# Reshaping a minibinder against staphylococcal immunodominant antigen B

The binder covers a varied surface on immunodominant antigen B from Staphylococcus: a largely nonpolar helix near the N-terminus, strands bearing both oily and charged side chains, and a proline-containing loop. It is a 76-residue minibinder with three helices. All structures and outcomes here come from comparing computer predictions, not from measurement.

Target sequence: MNKIAKVMLATSMVFGTALGVSITEGSISQNEATATTTQSSFSYYGYTADGGKFVLSQSFYNGLNSGNVTFNGIKVNSQYVAQPSVKIINDQIFQQVHGDKANSVEFDLQEHAVSLEEMRVQFGANFTYQPPIHGEKVSASDGLYEYQVGEGNIIFHMTNGYVKSVTVS

Starting binder: DIHLLWLHFEFGKKLVKRYKKNKKKASLAYLLFTSLYQAFVKIYQENKEELPLTEDDVEEHFSKMYDMVVKEVDAQ

In silico complex, binder last:
Amino acid sequence: MNKIAKVMLATSMVFGTALGVSITEGSISQNEATATTTQSSFSYYGYTADGGKFVLSQSFYNGLNSGNVTFNGIKVNSQYVAQPSVKIINDQIFQQVHGDKANSVEFDLQEHAVSLEEMRVQFGANFTYQPPIHGEKVSASDGLYEYQVGEGNIIFHMTNGYVKSVTVS
Amino acid sequence: DIHLLWLHFEFGKKLVKRYKKNKKKASLAYLLFTSLYQAFVKIYQENKEELPLTEDDVEEHFSKMYDMVVKEVDAQ
């Protein structure tokens, strides 16, 4: 029995299920980052691909640690009730979306906005590293750097010494 | 282990870029690919000891998943 054929069959069954879900879209044109006086929440509005320094801020770290981050009005926490739904607002991809809640958000940062060293200064050395698959490596440090930050989780996609994209959950 | 999350990021970005002018299609494409990815990861990890796949085998499978998603989304 070809194991790959078995995988394709099982995958096809999942594919049919996913087609039954609702897809929404939105746009918010203003870039804005805010932190509340409670010091355990963080909100970002706008686009991330023309910036990204906010991921290095202590207010973002504190919001992530408390599981209280919001992007473009969508609250993000891996413990919210999951739905098989995706929403794209501006340049952010939200997964498992239910109302104004999502289990995760993924977004790109501006090229060279955040370096590997800046990431390590703010988030520390206690990450889980996964290298890229062969043929994709530009630098020895390329790969995924995952941090568990209290209630939150963040994965940095590192290419050539700089963060290309981020997943928050 | 083969690092499947990296491939999910790369192919997922290709899909969003492919449908950048139609966010509804981009969202659908990403959702479908993520569903295929999650199914593949589960089956791969449950079976890797008995039938290990090479990195080339895995990349080929991800390319087929990408093609499946594009075919479906383009039909919408």
């Amino acid at each position: 029995m070809n194991k790959i054929a078995k995988v394709m069959l099982a995958t096809s069954m999942v594919f049919g299920t996913a087609l039954g879900v609702s897809i929404t879209e939105g746009s918010i044109s203003q870039n804005e980052a805010t932190a509340t006086t409670t010091q355990s929440s963080f909100s970002y509005y706008g686009y991330t691909a023309d910036g990204g320094k906010f991921v290095l801020s202590q207010s973002f770290y504190n919001g992530l640690n408390s599981g209280n981050v919001t992007f473009n009005g969508i609250k993000v926490n891996s413990q919210y009730v999951a739905q098989p739904s995706v929403k794209i607002i501006n340049d952010q991809i939200f997964q498992q979306v239910h109302g104004d809640k999502a289990n995760s958000v993924e977004f790109d940062l501006q090229e060279h906005a955040v370096s590997l060293e800046e990431m390590r200064v703010q988030f520390g050395a206690n990450f889980t590293y996964q290298p890229p698959i062969h043929g994709e490596k530009v630098s020895a440090s390329d790969g995924l750097y995952e941090y568990q930050v209290g209630e939150g989780n963040i994965i940095f996609h590192m290419t050539n010494g700089y963060v290309k994209s981020v997943t928050v959950s | 282990d083969i690092h499947l999350l990296w491939l999910h990021f790369e192919f997922g970005k290709k899909l969003v870029k492919r449908y950048k002018k139609n966010k509804k299609k981009a969202s659908l494409a990403y959702l479908l690919f993520t569903s295929l990815y999650q199914a593949f990861v589960k089956i791969y990890q449950e079976n890797k000891e008995e039938l290990p796949l090479t990195e080339d085998d895995v990349e080929e499978h991800f390319s087929k998943m990408y093609d499946m998603v594009v075919k479906e989304v383009d039909a919408q």

Each step makes one mutation in the running best, initially the starting binder.

## The target's strands

Step 1. Binder Lys13 forms a salt bridge with target Asp108 and hydrogen bonds with His157 and Ser165. Is predicted binding lost with Lys13→Tyr?

Result: Yes, predicted binding declines, and lysine stays. The variant cannot be placed on the target reliably, so its contacts are unknown. Losing the positive charge beside Asp108 is a plausible cause.

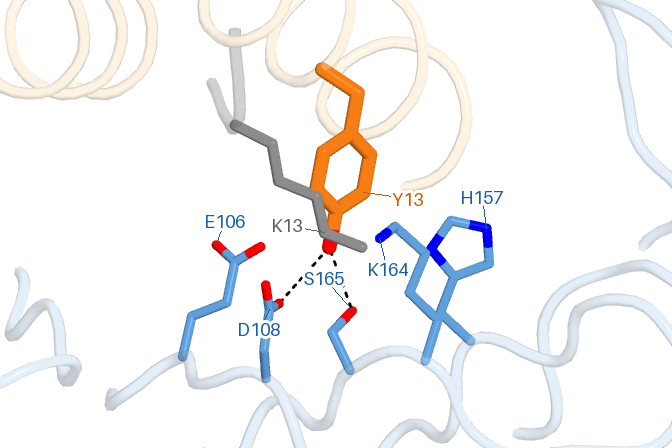
Lys13→Tyr, with the old side chain gray, the new one orange, and target residues including Asp108, His157 and Ser165 blue. Here and below, any dashes link polar atoms that lie close in one sampled model; the text follows the consensus of the predictions, so the two can differ.

Step 2. Binder Ser27 rests against target Ile88. Before Ser27→Glu goes on an order sheet, is it expected to hurt binding?

Result: No, it is predicted to help, and it joins the running best. Glutamate reaches along target Val86, Lys87 and Ile88 and hydrogen-bonds to the Ile88 backbone. Its extra length probably lets it engage more of this strand.

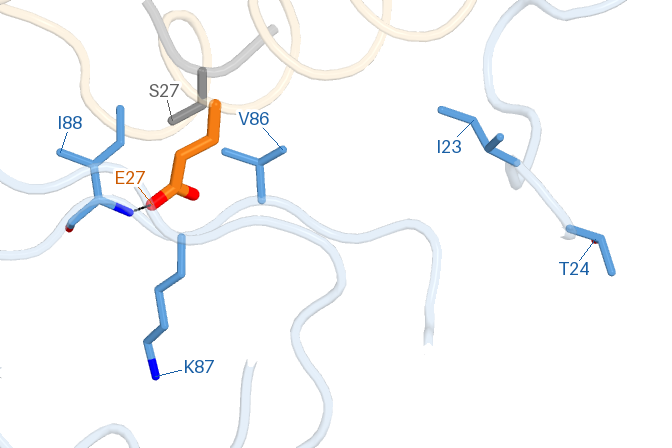
Ser27→Glu beside target Val86, Lys87 and Ile88.

## The target's N-terminal helix and the Ile133 loop

Step 3. Binder Glu50, in the second helix, has no stable target contact in the running best. Does Glu50→Asp disrupt the modelled association?

Result: No, predicted association is essentially unaffected, and glutamate stays. Aspartate also finds no lasting partner, so shortening the side chain while keeping its charge probably matters little.

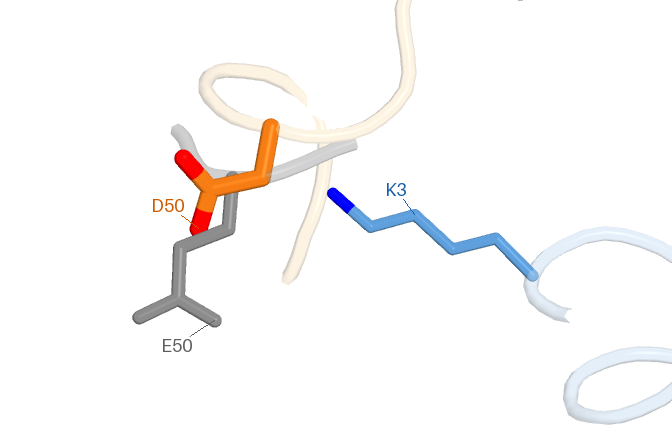
Glu50→Asp with target Lys3.

Step 4. Binder Lys64, in the third helix, leans on target Met8. Is the Lys64→Ala variant predicted to bind more strongly than the running best, or more weakly?

Result: Neither; computed binding is about equivalent, and lysine stays. Alanine gives up the Met8 contact, which suggests that it contributes little.

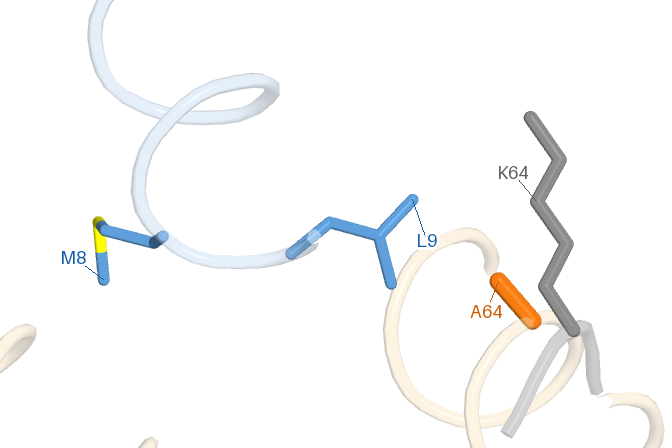
Lys64→Ala with target Met8 and Leu9.

Step 5. Binder Leu7, in the first helix, lies against target Ile133. Would Leu7→Phe hurt the binder's predicted grip?

Result: No, binding is expected to hold steady, and leucine stays. Phenylalanine also meets Ile133, and either nonpolar side chain seems able to cover it.

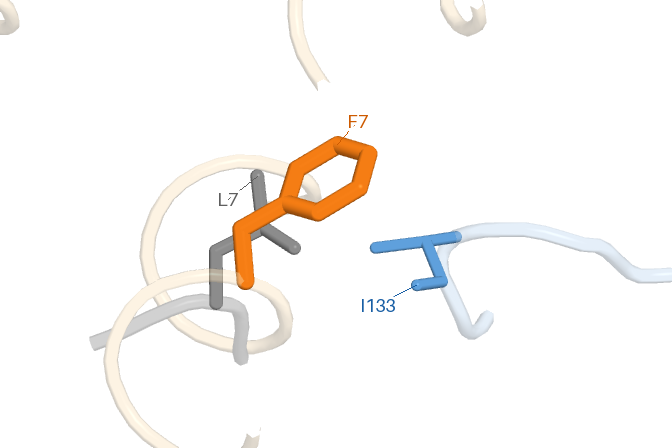
Leu7→Phe beside target Ile133.

Step 6. Binder Ile43, in the second helix, sits against target Val7 and Ala10. Is predicted binding lost with Ile43→Asn?

Result: Yes, modelled binding declines, so isoleucine remains. Asparagine only grazes target Val7, Ala10 and Thr11. A polar amide is probably a poor match for this oily helix face.

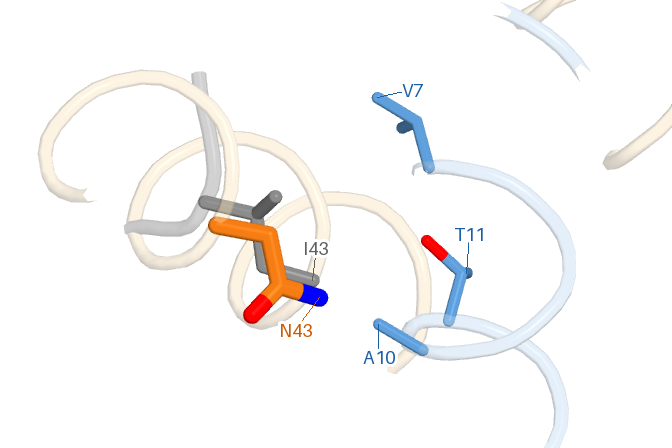
Ile43→Asn with target Val7, Ala10 and Thr11.

Step 7. Binder His61, in the third helix, contacts target Met8. Should someone ordering His61→Ile expect binding to suffer?

Result: No, predicted binding improves, and the mutation is carried forward. Isoleucine nestles among target Ile4, Val7 and Met8. Its branched hydrocarbon likely suits that nonpolar cluster better than a polar imidazole ring does.

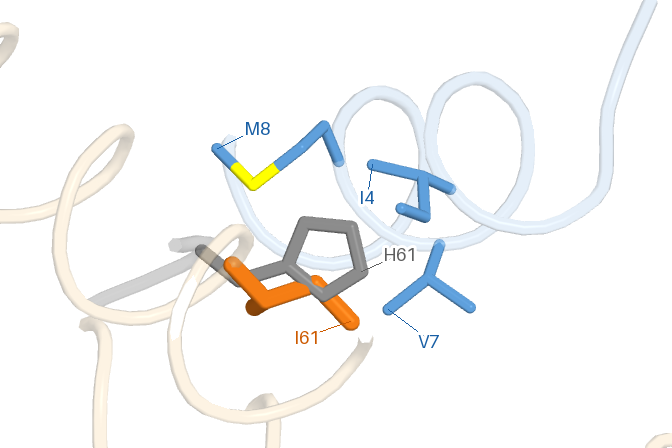
His61→Ile with target Ile4, Val7 and Met8.

Step 8. Binder Ser35, in the second helix, only brushes target Val14 and Ala18. Does Ser35→Leu disrupt the modelled association?

Result: No, predicted association is greatly promoted, and this variant becomes the running best. Leucine contacts both Phe15 on the target's helix and Pro84 in a target loop. It probably fills a nonpolar gap that the small, polar serine leaves open.

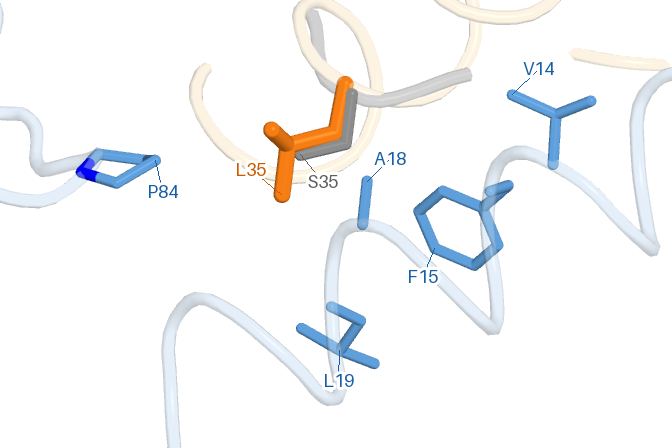
Ser35→Leu with target Val14, Phe15, Ala18 and Pro84.

## The binder's second helix and the loop beyond it

Step 9. Binder Tyr30 presses against target Val86 and Ile93 and hydrogen-bonds to Glu106. Which better describes the modelled Tyr30→Asn variant: a stronger binder than the running best, or a weaker one?

Result: It is predicted to be far weaker, and tyrosine stays. Asparagine keeps Val86 and hydrogen-bonds to target Gln95, but loses Ile93 and Glu106. Binder Leu35 also parts from target Pro84. The short amide apparently cannot replace a broad ring tipped with a hydroxyl.

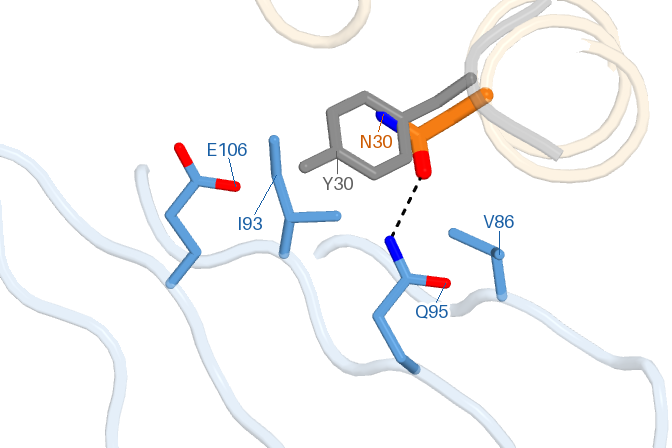
Tyr30→Asn with target Val86, Ile93, Gln95 and Glu106.

Step 10. Binder Pro52, in a loop, hydrogen-bonds through its backbone to target Lys3. Would Pro52→Asp loosen the predicted grip?

Result: No, computed binding holds steady, and proline is retained. Aspartate makes the same backbone bond, which may explain why the side chain swap matters little.

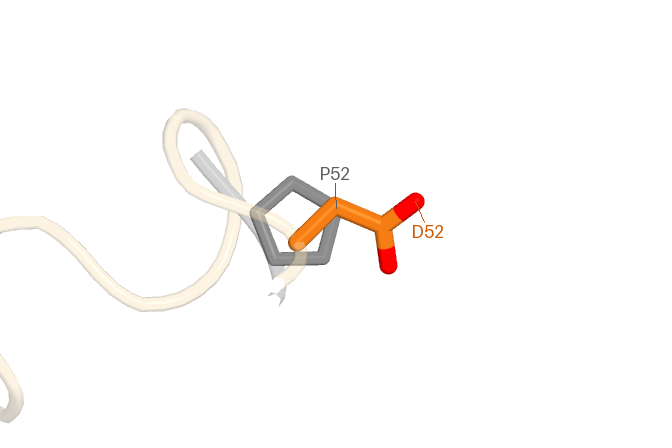
Pro52→Asp, with no target residue close enough to be drawn.

## The binder's N-terminus and first helix

Step 11. Binder His3 lies against Gln130 and Pro131 of the target. Is predicted binding lost with His3→Asn?

Result: No, predicted binding is gained, and the mutation is kept. Asparagine still touches Gln130 and adds hydrogen bonds to the backbone of Gln130 and Pro131. Its compact amide seems well placed to pair with this stretch of main chain.

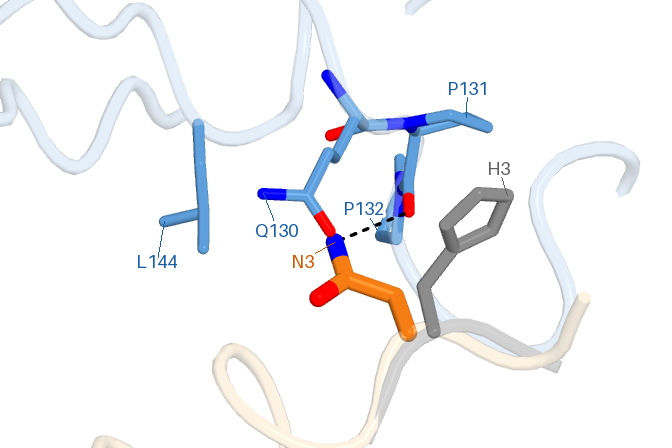
His3→Asn with target Gln130, Pro131 and Pro132.

Step 12. Binder Phe9 contacts target Glu106, Leu144 and Thr167. Before Phe9→Glu is ordered, is there a predicted cost to binding?

Result: No, the prediction is essentially neutral, and phenylalanine stays. Glutamate sits near the like charge of Glu106 but hydrogen-bonds to target His157, while binder Glu10 loses its bonds to target His157 and Lys164. The new bond may offset some losses, though the contacts do not fully explain the tolerance.

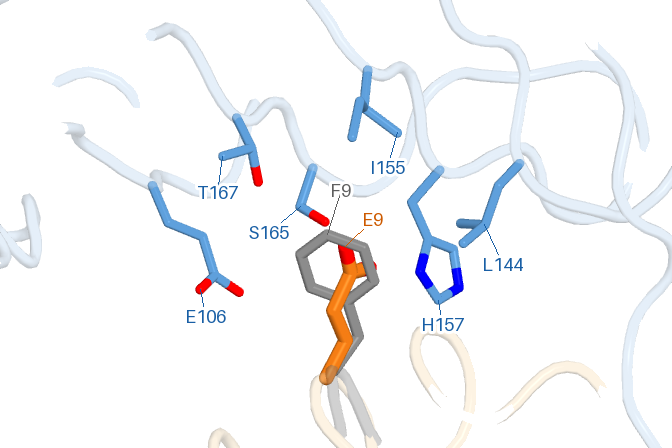
Phe9→Glu with target Glu106, Leu144, His157 and Thr167.

Step 13. Binder Ile2 makes only glancing contact with target Ile133. Does Ile2→Ala disrupt the modelled association?

Result: Yes, predicted association is weakened, and isoleucine remains. Alanine skims Ile133 too, so the direct contacts do not explain the decline.

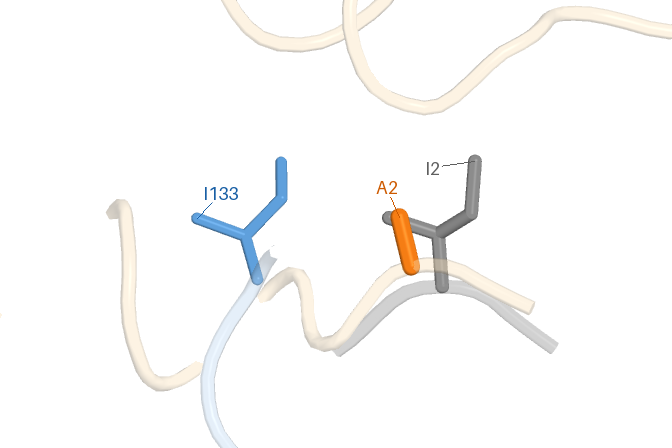
Ile2→Ala near target Ile133.

Step 14. Binder Leu7 still covers target Ile133. Is the Leu7→Ser variant expected to be a stronger binder than the running best, or a weaker one?

Result: A weaker one in the prediction, so leucine stays. Serine hardly reaches Ile133. Since phenylalanine is tolerated here, the position appears to need nonpolar bulk more than one exact shape.

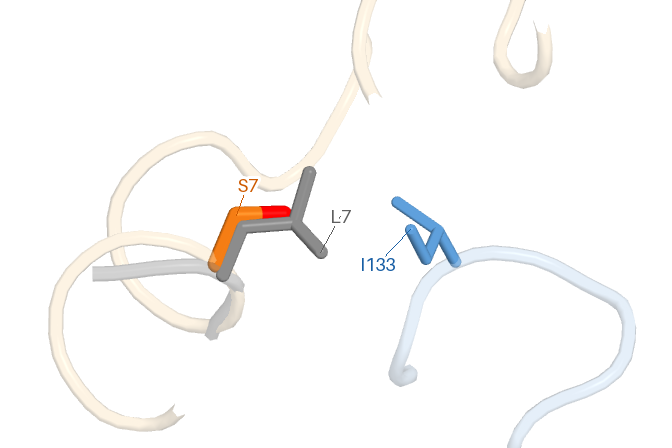
Leu7→Ser near target Ile133.

## The target's Pro84 to Val86 segment

Step 15. Binder Leu31, in the second helix, lies across target Pro84, Ser85 and Val86. Would Leu31→Glu hurt the predicted grip?

Result: Yes, it is expected to weaken binding, and leucine is retained. Glutamate keeps Pro84 and Val86 but loses Ser85, and binder Leu35 slips off Pro84. Placing a charge against this mostly nonpolar patch is probably costly.

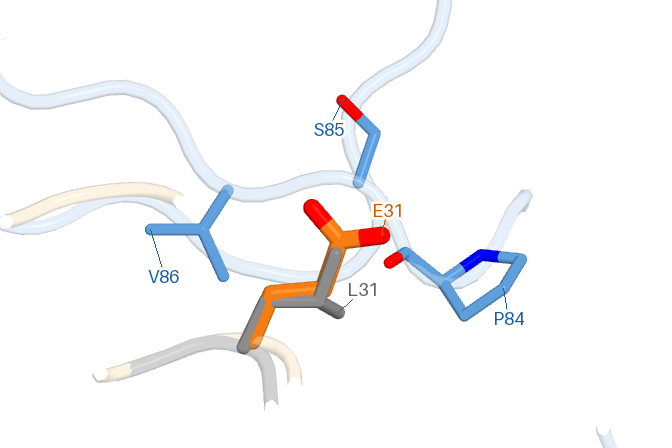
Leu31→Glu with target Pro84, Ser85 and Val86.

## The whole interface

The best design overall carries His3→Asn, Ser27→Glu, Ser35→Leu and His61→Ile. It is predicted to bind far better than the starting binder, and its interface is modelled with confidence.

Final binder: DINLLWLHFEFGKKLVKRYKKNKKKAELAYLLFTLLYQAFVKIYQENKEELPLTEDDVEEIFSKMYDMVVKEVDAQ

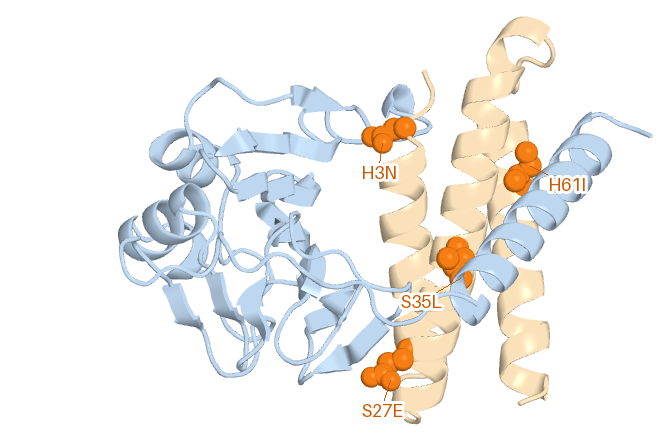
The whole final complex, with the target pale blue, the binder pale orange, and side chains that differ from the start as orange spheres.

What does this target want from a binder? The predictions favor substantial nonpolar side chains on its oily patches. Binder Leu35, Ile43 and Ile61 line the target's N-terminal helix, binder Leu31 covers target Pro84 to Val86, and leucine or phenylalanine at binder position 7 covers target Ile133.

They also favor polar groups that reach specific partners. Binder Asn3 and Glu27 bond to the target's backbone, and binder Lys13 pairs with target Asp108. Binder Tyr30 combines ring packing on the strands with a hydrogen bond to target Glu106.

The swaps tried at binder positions 9, 50, 52 and 64 make little predicted difference. The predictions argue against putting small polar or charged residues on the nonpolar patches, exchanging binder Lys13 for tyrosine, trimming binder Ile2 to alanine and, above all, replacing binder Tyr30 with asparagine.